# Designing a minibinder against 7,8-dihydroneopterin aldolase

The target is 7,8-dihydroneopterin aldolase from Verrucomicrobiota.

Target sequence: MNDMIEINDLEVHFKVGVPDEERAVAQKLLITIRLYLDFEQAASTDDLNHTIDYYRLTRDLIEWGNHREWKLIETLASHIAEWVLRDFQPARVEIQIKKFILPDTQFVGVSIERSRQ

Starting binder sequence: GIDFSGMTPQEILAAARPLVARFRQLKAQGAPEEEVEAVGYQIFDARDHLPLEEKRQFYEEFFRR

Computed backbone of the complex, before any changes:
Amino acid sequence: MNDMIEINDLEVHFKVGVPDEERAVAQKLLITIRLYLDFEQAASTDDLNHTIDYYRLTRDLIEWGNHREWKLIETLASHIAEWVLRDFQPARVEIQIKKFILPDTQFVGVSIERSRQ
Amino acid sequence: GIDFSGMTPQEILAAARPLVARFRQLKAQGAPEEEVEAVGYQIFDARDHLPLEEKRQFYEEFFRR
């Protein structure tokens, strides 16, 4: 199934980085989240209970990250995917993270895909 | 904290070195997170005032992986 909700380039400020100096303060990241679910029930009922509340997801993600830190954005992406699958139950999630720390590139990014087991 | 606007890139780099040293001292002493974070914020503010060439030097000197 290819029906999906896309949250594109959500701006968050999370503590990430291998060097302690980099990780000490929250830095800007852009996070793209693609949530795959069958829209059939939502479309037939026009009812929020049959889809994923993307507004709540974005607010909850920002709060979830406020008390956490990571060395690697690969780990961050994996933890976000696990949290989304657990708490919002899409069939599949894609996470893309852009980090803006390196001077010679527009960004360094990771992309992952995870499915419910 | 330090106002980096109006400084040359080399002045900013020179000011960043004692900030990084203080950051490391505070971490080693187990200083409160708020105090460590405040110095860290000044370090990133210094970086954000640099043009590309000096950002490259900043990264190599302070943020090497």

The structures and effects described here are a structural model's predictions, plausible but untested by experiment.

## The binder's helices and target V25 and P103

The first candidate makes three swaps in the binder, L13F, G40A and Y41R, and computed binding goes up. Binder G40 only grazes target V25, while alanine's added methyl also brushes target E21 and A24 and may steady helix 2. R41 rests against target V25 as the tyrosine did, and position 13 has no lasting target contact either way. Elsewhere, binder Y59 gains a hydrogen bond to target E22. No single swap can take the credit, and all three carry forward.

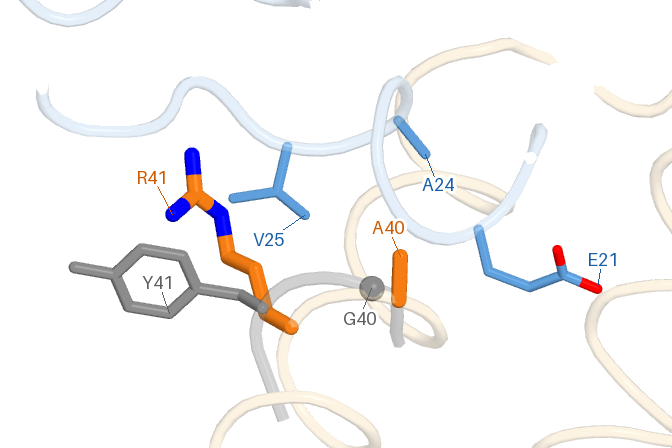
Y41R and G40A beside target E21, A24 and V25, with old side chains gray, new ones orange and target residues blue. The close-ups each come from a single predicted structure, whose polar contacts are dashed; the text follows the consensus of the predictions, so the two can differ.

Next come F23L, D45S and F63Y, which are expected to hurt badly. In the best design so far, binder F23 lies against target D20, E21 and A24, and binder F63 against target P19, E21 and E22. The model cannot place this candidate reliably, so blaming the changed rings is only an inference.

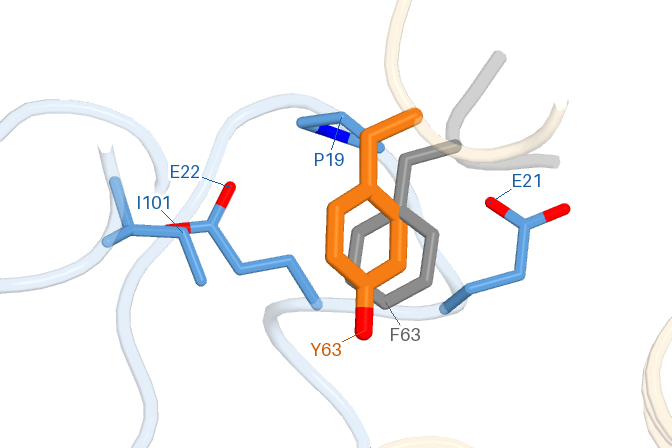
F63Y beside target P19, E21, E22 and I101.

E33K, L52F and K55I together are predicted to be helpful. Position 33 gives up a salt bridge to target K15 but escapes the like charge of target E69. On helix 3, F52 extends leucine's contact with target P103 to D104, and I55 meets that proline with a wholly nonpolar side chain. Binder Y59 shifts its hydrogen bond from target E22 to the backbone of target I101. This becomes the best design so far.

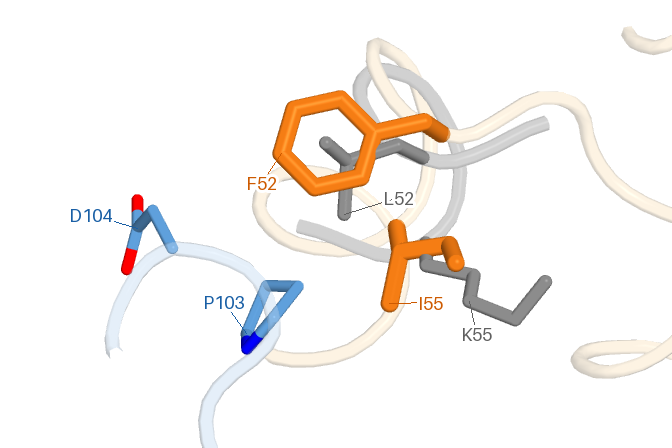
L52F and K55I beside target P103 and D104.

With R41L, F44R and F63N, computed binding falls sharply. Binder R41 and F44 normally share target V25, with F44 also against target E22. No trustworthy pose emerges, but replacing two aromatic rings with charged or polar groups plausibly removes useful nonpolar surface.

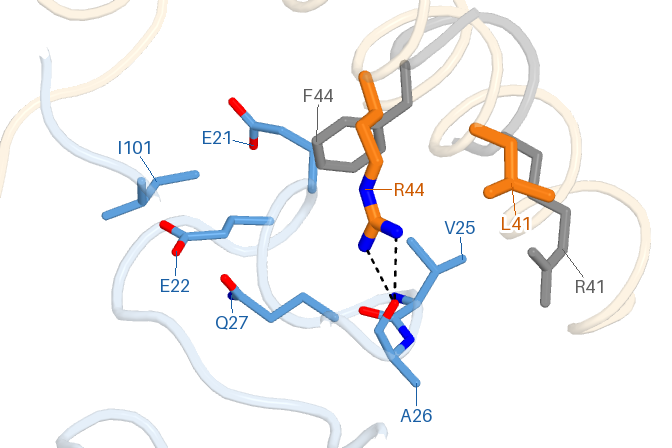
F44R and R41L near target E21, E22, V25 and I101.

The calculation strongly disfavors F44M, Y59W and R64E. The new contacts are uncertain. Tryptophan lacks the hydroxyl that Y59 can offer the backbone of target I101, and R64E puts an acid where the binder's backbone hydrogen-bonds to target E21. Either could matter, as could losing the F44 ring.

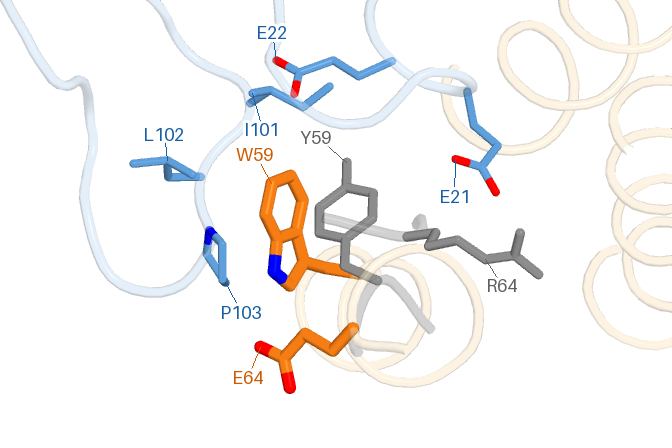
Y59W and R64E near target E21, E22, I101 and P103.

A40G, F52L and I55K restore three starting residues, and computed binding goes down. G40 loses the light touch on target E21 and A24, L52 no longer reaches target D104, and binder Y59 returns its hydrogen bond to target E22. K55 still meets target P103, so any cost there may lie in the character of the contact. The best design so far stands.

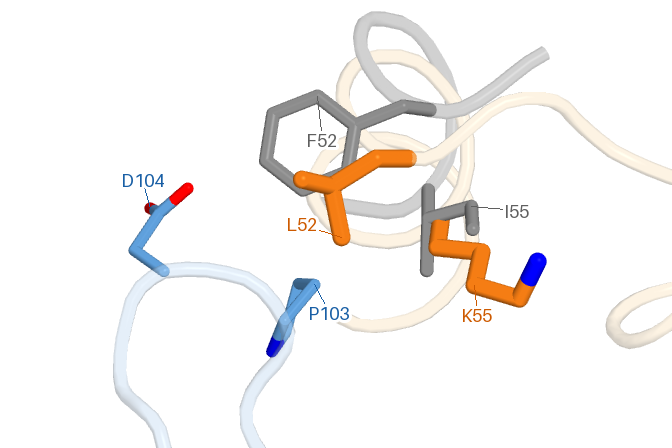
F52L and I55K beside target P103 and D104.

## Around the target's acidic stretch, D20 to E22

The pair F23R and R47P is predicted to be very harmful. Arginine might seem a natural partner for target D20 and E21, but it sacrifices the flat ring that covers them and target A24. Binder R47 only skims target I101, yet proline there could distort helix 2. Without a dependable pose, both explanations remain open.

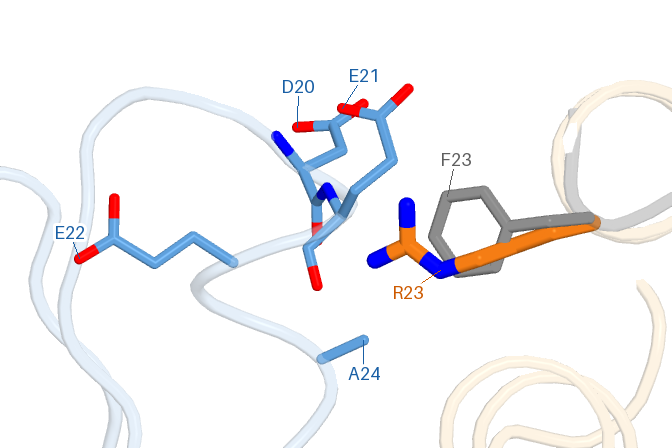
F23R laid onto the earlier design's pose, near target D20, E21, E22 and A24.

Combining R41F, R47V and F63H sends computed binding far down. The model leaves the docking unresolved. Histidine is smaller and more polar than F63 and may cover target P19, E21 and E22 less well, though the swaps facing target V25 and I101 could contribute.

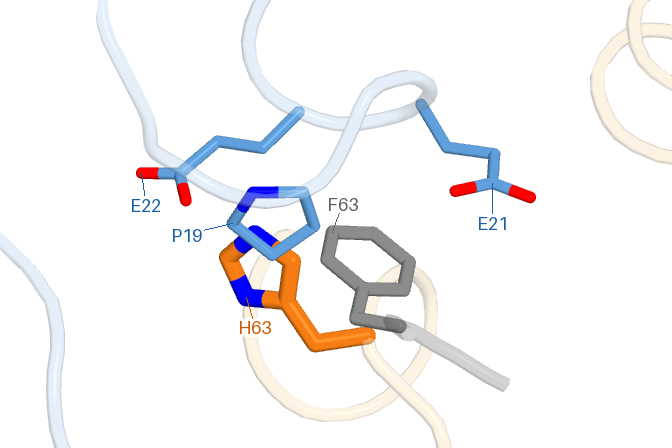
F63H beside target P19, E21 and E22.

K27E with A40S is expected to hurt greatly. Binder K27 leans on target D20, so glutamate would bring like charges together, while serine adds a hydroxyl near the nonpolar target A24 and V25. Both readings rely on the old contacts, since the new arrangement is uncertain.

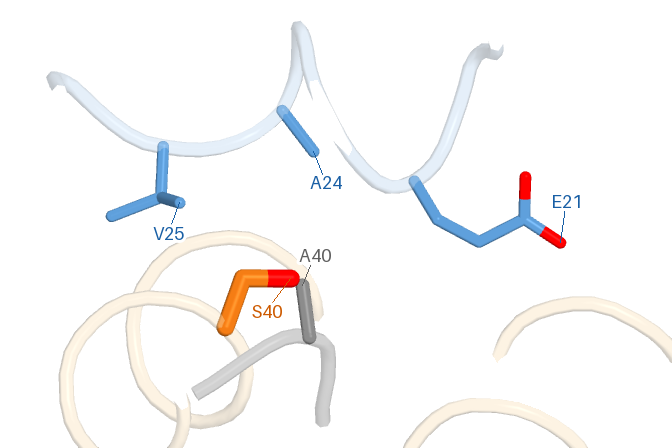
A40S beside target E21, A24 and V25.

A candidate carrying F23L and I55R is heavily disfavored by the calculation and finds no convincing placement. Leucine stays hydrophobic but lacks phenylalanine's broad face, and arginine brings a charge to the spot where isoleucine meets target P103.

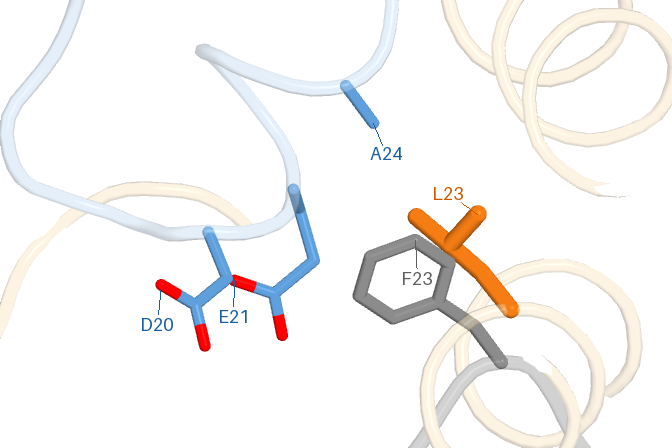
F23L beside target D20, E21 and A24.

For R24G, A40R and F62H, computed binding drops steeply. Glycine cannot keep the salt bridge from binder R24 to target E21, and arginine may be too large for the space A40 occupies. Binder F62 has only a glancing contact with target E21 to lose. The modelled complex is too uncertain to say more.

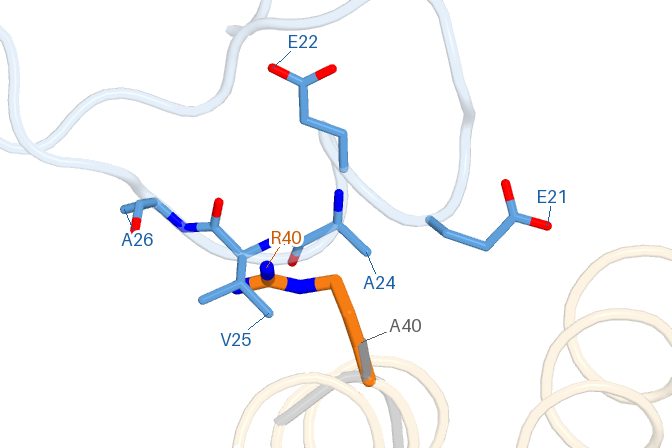
A40R laid onto the earlier design's pose, near target E21, A24 and V25.

R24A, F62R and R64V are predicted to do substantial harm. All three original residues contact target E21, and alanine again rules out the salt bridge. A new arginine at 62 evidently does not rescue the combination, for which no reliable pose appears.

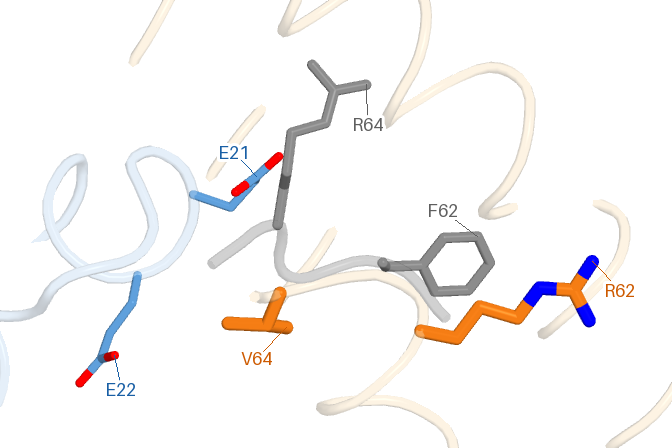
R64V and F62R laid onto the earlier design's pose, near target E21 and E22.

The swaps Y59I, F63N and R65L lower computed binding by a wide margin. They remove the rings lying against target I101 and P103 and against target P19, E21 and E22. The new contacts are unknown, but those losses seem likelier causes than the change at binder R65, which merely brushes target P19.

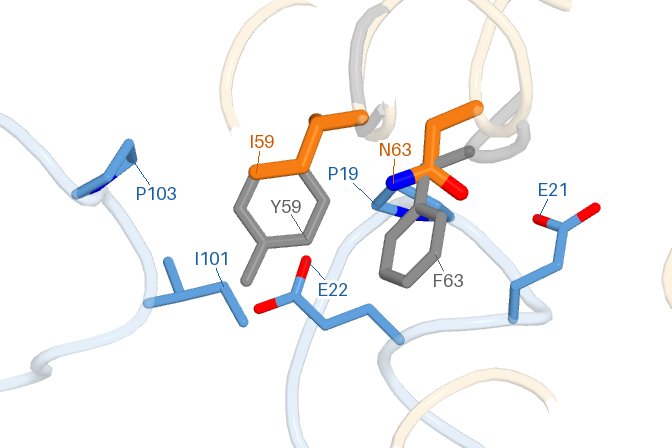
Y59I and F63N laid onto the earlier design's pose, near target P19, E21, E22, I101 and P103.

Pairing F23L with A40I is expected to be very harmful. Both positions face target E21 and A24, but enlarging one does not appear to offset shrinking the other. The model settles on no clear pose, so crowding by isoleucine remains a guess.

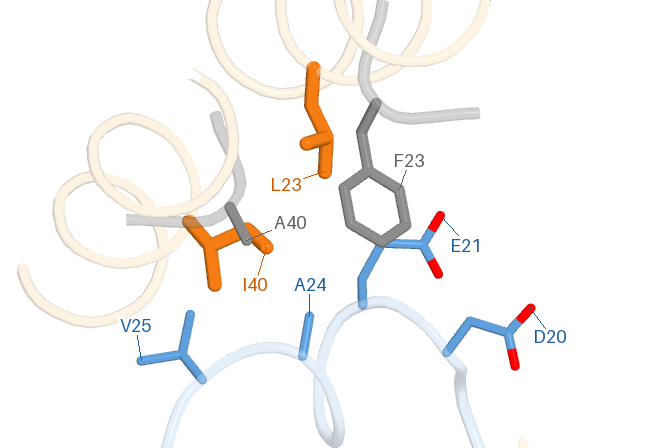
F23L and A40I beside target D20, E21, A24 and V25.

## Target K15 and the loop from I101 to D104

E37Q, Y59I and R64A are strongly disfavored by the calculation. Neutral Q37 loses the salt bridge to target K15. I59 loses the hydrogen bond to the backbone of target I101 and only grazes that residue and target P103. A64 no longer makes the backbone hydrogen bond to target E21. At each site, a specific interaction fades to a faint touch.

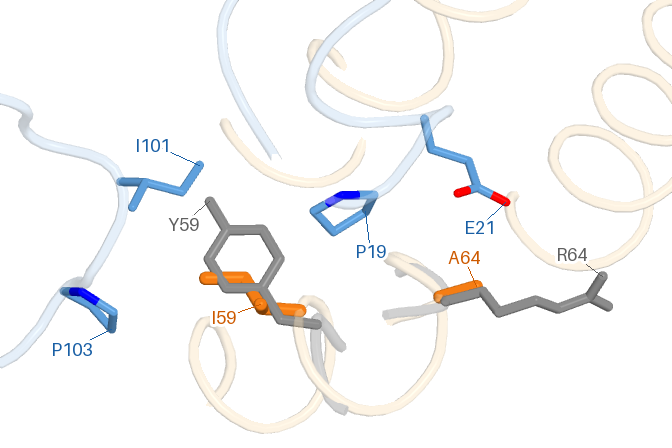
Y59I and R64A near target P19, E21, I101 and P103.

With K33E and F52L, computed binding rises sharply. E33 regains its salt bridge to target K15, despite sitting near target E69 again. L52 keeps target P103 while releasing D104, and binder R56 now settles against that proline too. Both swaps are kept in the new best design so far. Since they undo two of the three swaps made together earlier, the remaining one, K55I, emerges as the helpful change, probably because isoleucine suits the proline's nonpolar ring.

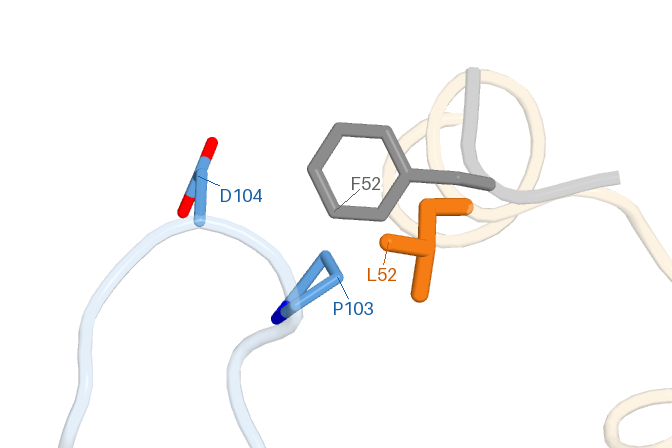
F52L beside target P103 and D104.

## Binder helix 1 and target D20, E21 and A24

On this background, F23L, I55R and F63Y are predicted to hurt severely. The swaps alter the residues covering both the target's acidic stretch and its P103, and no credible pose results. Tyrosine adds only a hydroxyl at 63, but it is always tried alongside F23L, so its own effect is unknown.

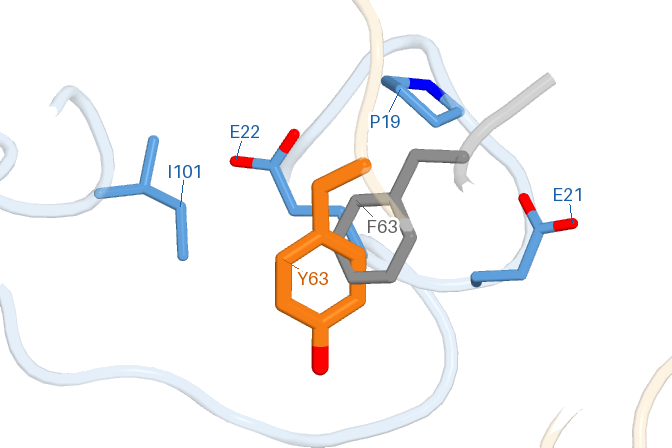
F63Y near target P19, E21, E22 and I101.

F23L, A40G and I55K bring a large fall in computed binding. L23 holds target E21 but loses D20 and A24, supporting the idea that leucine covers too little. G40 retains only a trace of contact with target V25, and K55 scarcely reaches target P103. New contacts elsewhere, including binder F44 against target I101, do not compensate.

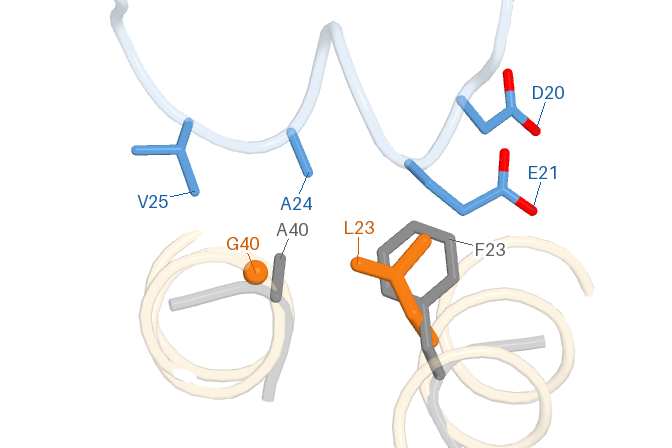
F23L and A40G beside target D20, E21, A24 and V25.

V20A with F23V is heavily disfavored by the calculation. V23 keeps target D20 and E21 but misses A24, while binder A20, R24 and I43 close in on target E21. Farther away, binder I55 loses its packing against target P103 and binder Y59 its hydrogen bond to target I101. Smaller side chains on helix 1 may let the whole binder shift.

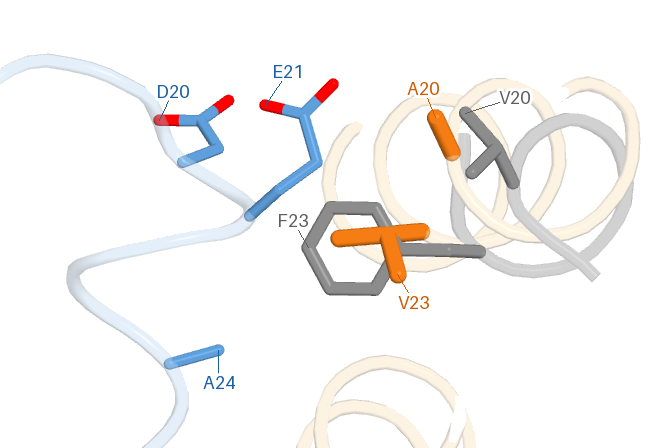
F23V and V20A beside target D20, E21 and A24.

## The whole interface

The best design overall is the candidate made by K33E and F52L. It differs from the start by L13F, G40A, Y41R and K55I, with far better computed binding and a confidently modelled interface.

Final binder sequence: GIDFSGMTPQEIFAAARPLVARFRQLKAQGAPEEEVEAVARQIFDARDHLPLEEIRQFYEEFFRR

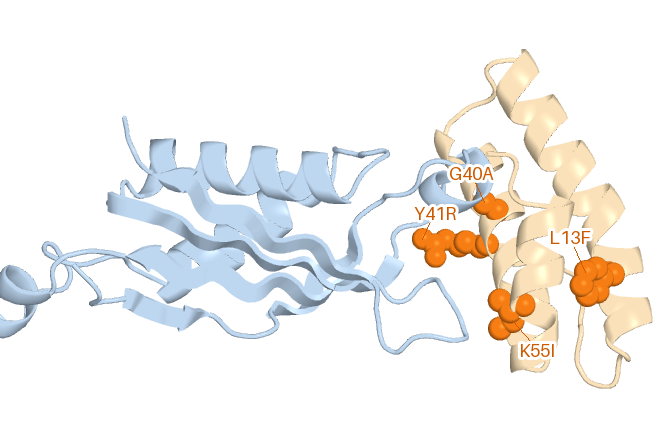
The final complex, with the target pale blue, the binder pale orange and side chains that differ from the start as orange spheres.

The predictions favor aromatic binder residues F23, F44 and F63 over the target's P19 to V25 segment, acidic though it is, with a small alanine at 40 and R41 against target V25. At the target's I101 to D104 loop, they favor nonpolar binder L52 and I55 against the proline, and Y59 for its hydrogen bond to the target backbone.

Around these, the favored design matches charges: binder R24 and K27 face target E21 and D20, binder R56 pairs with target D104, and binder E33 and E37 pair with target K15.

The calculation argues against replacing those aromatic rings, putting bulky or polar groups at 40, placing a positive charge at 55, or removing the basic residues beside the target's acids. Because the swaps come in groups, these cautions are patterns across candidates, and only K55I has support on its own.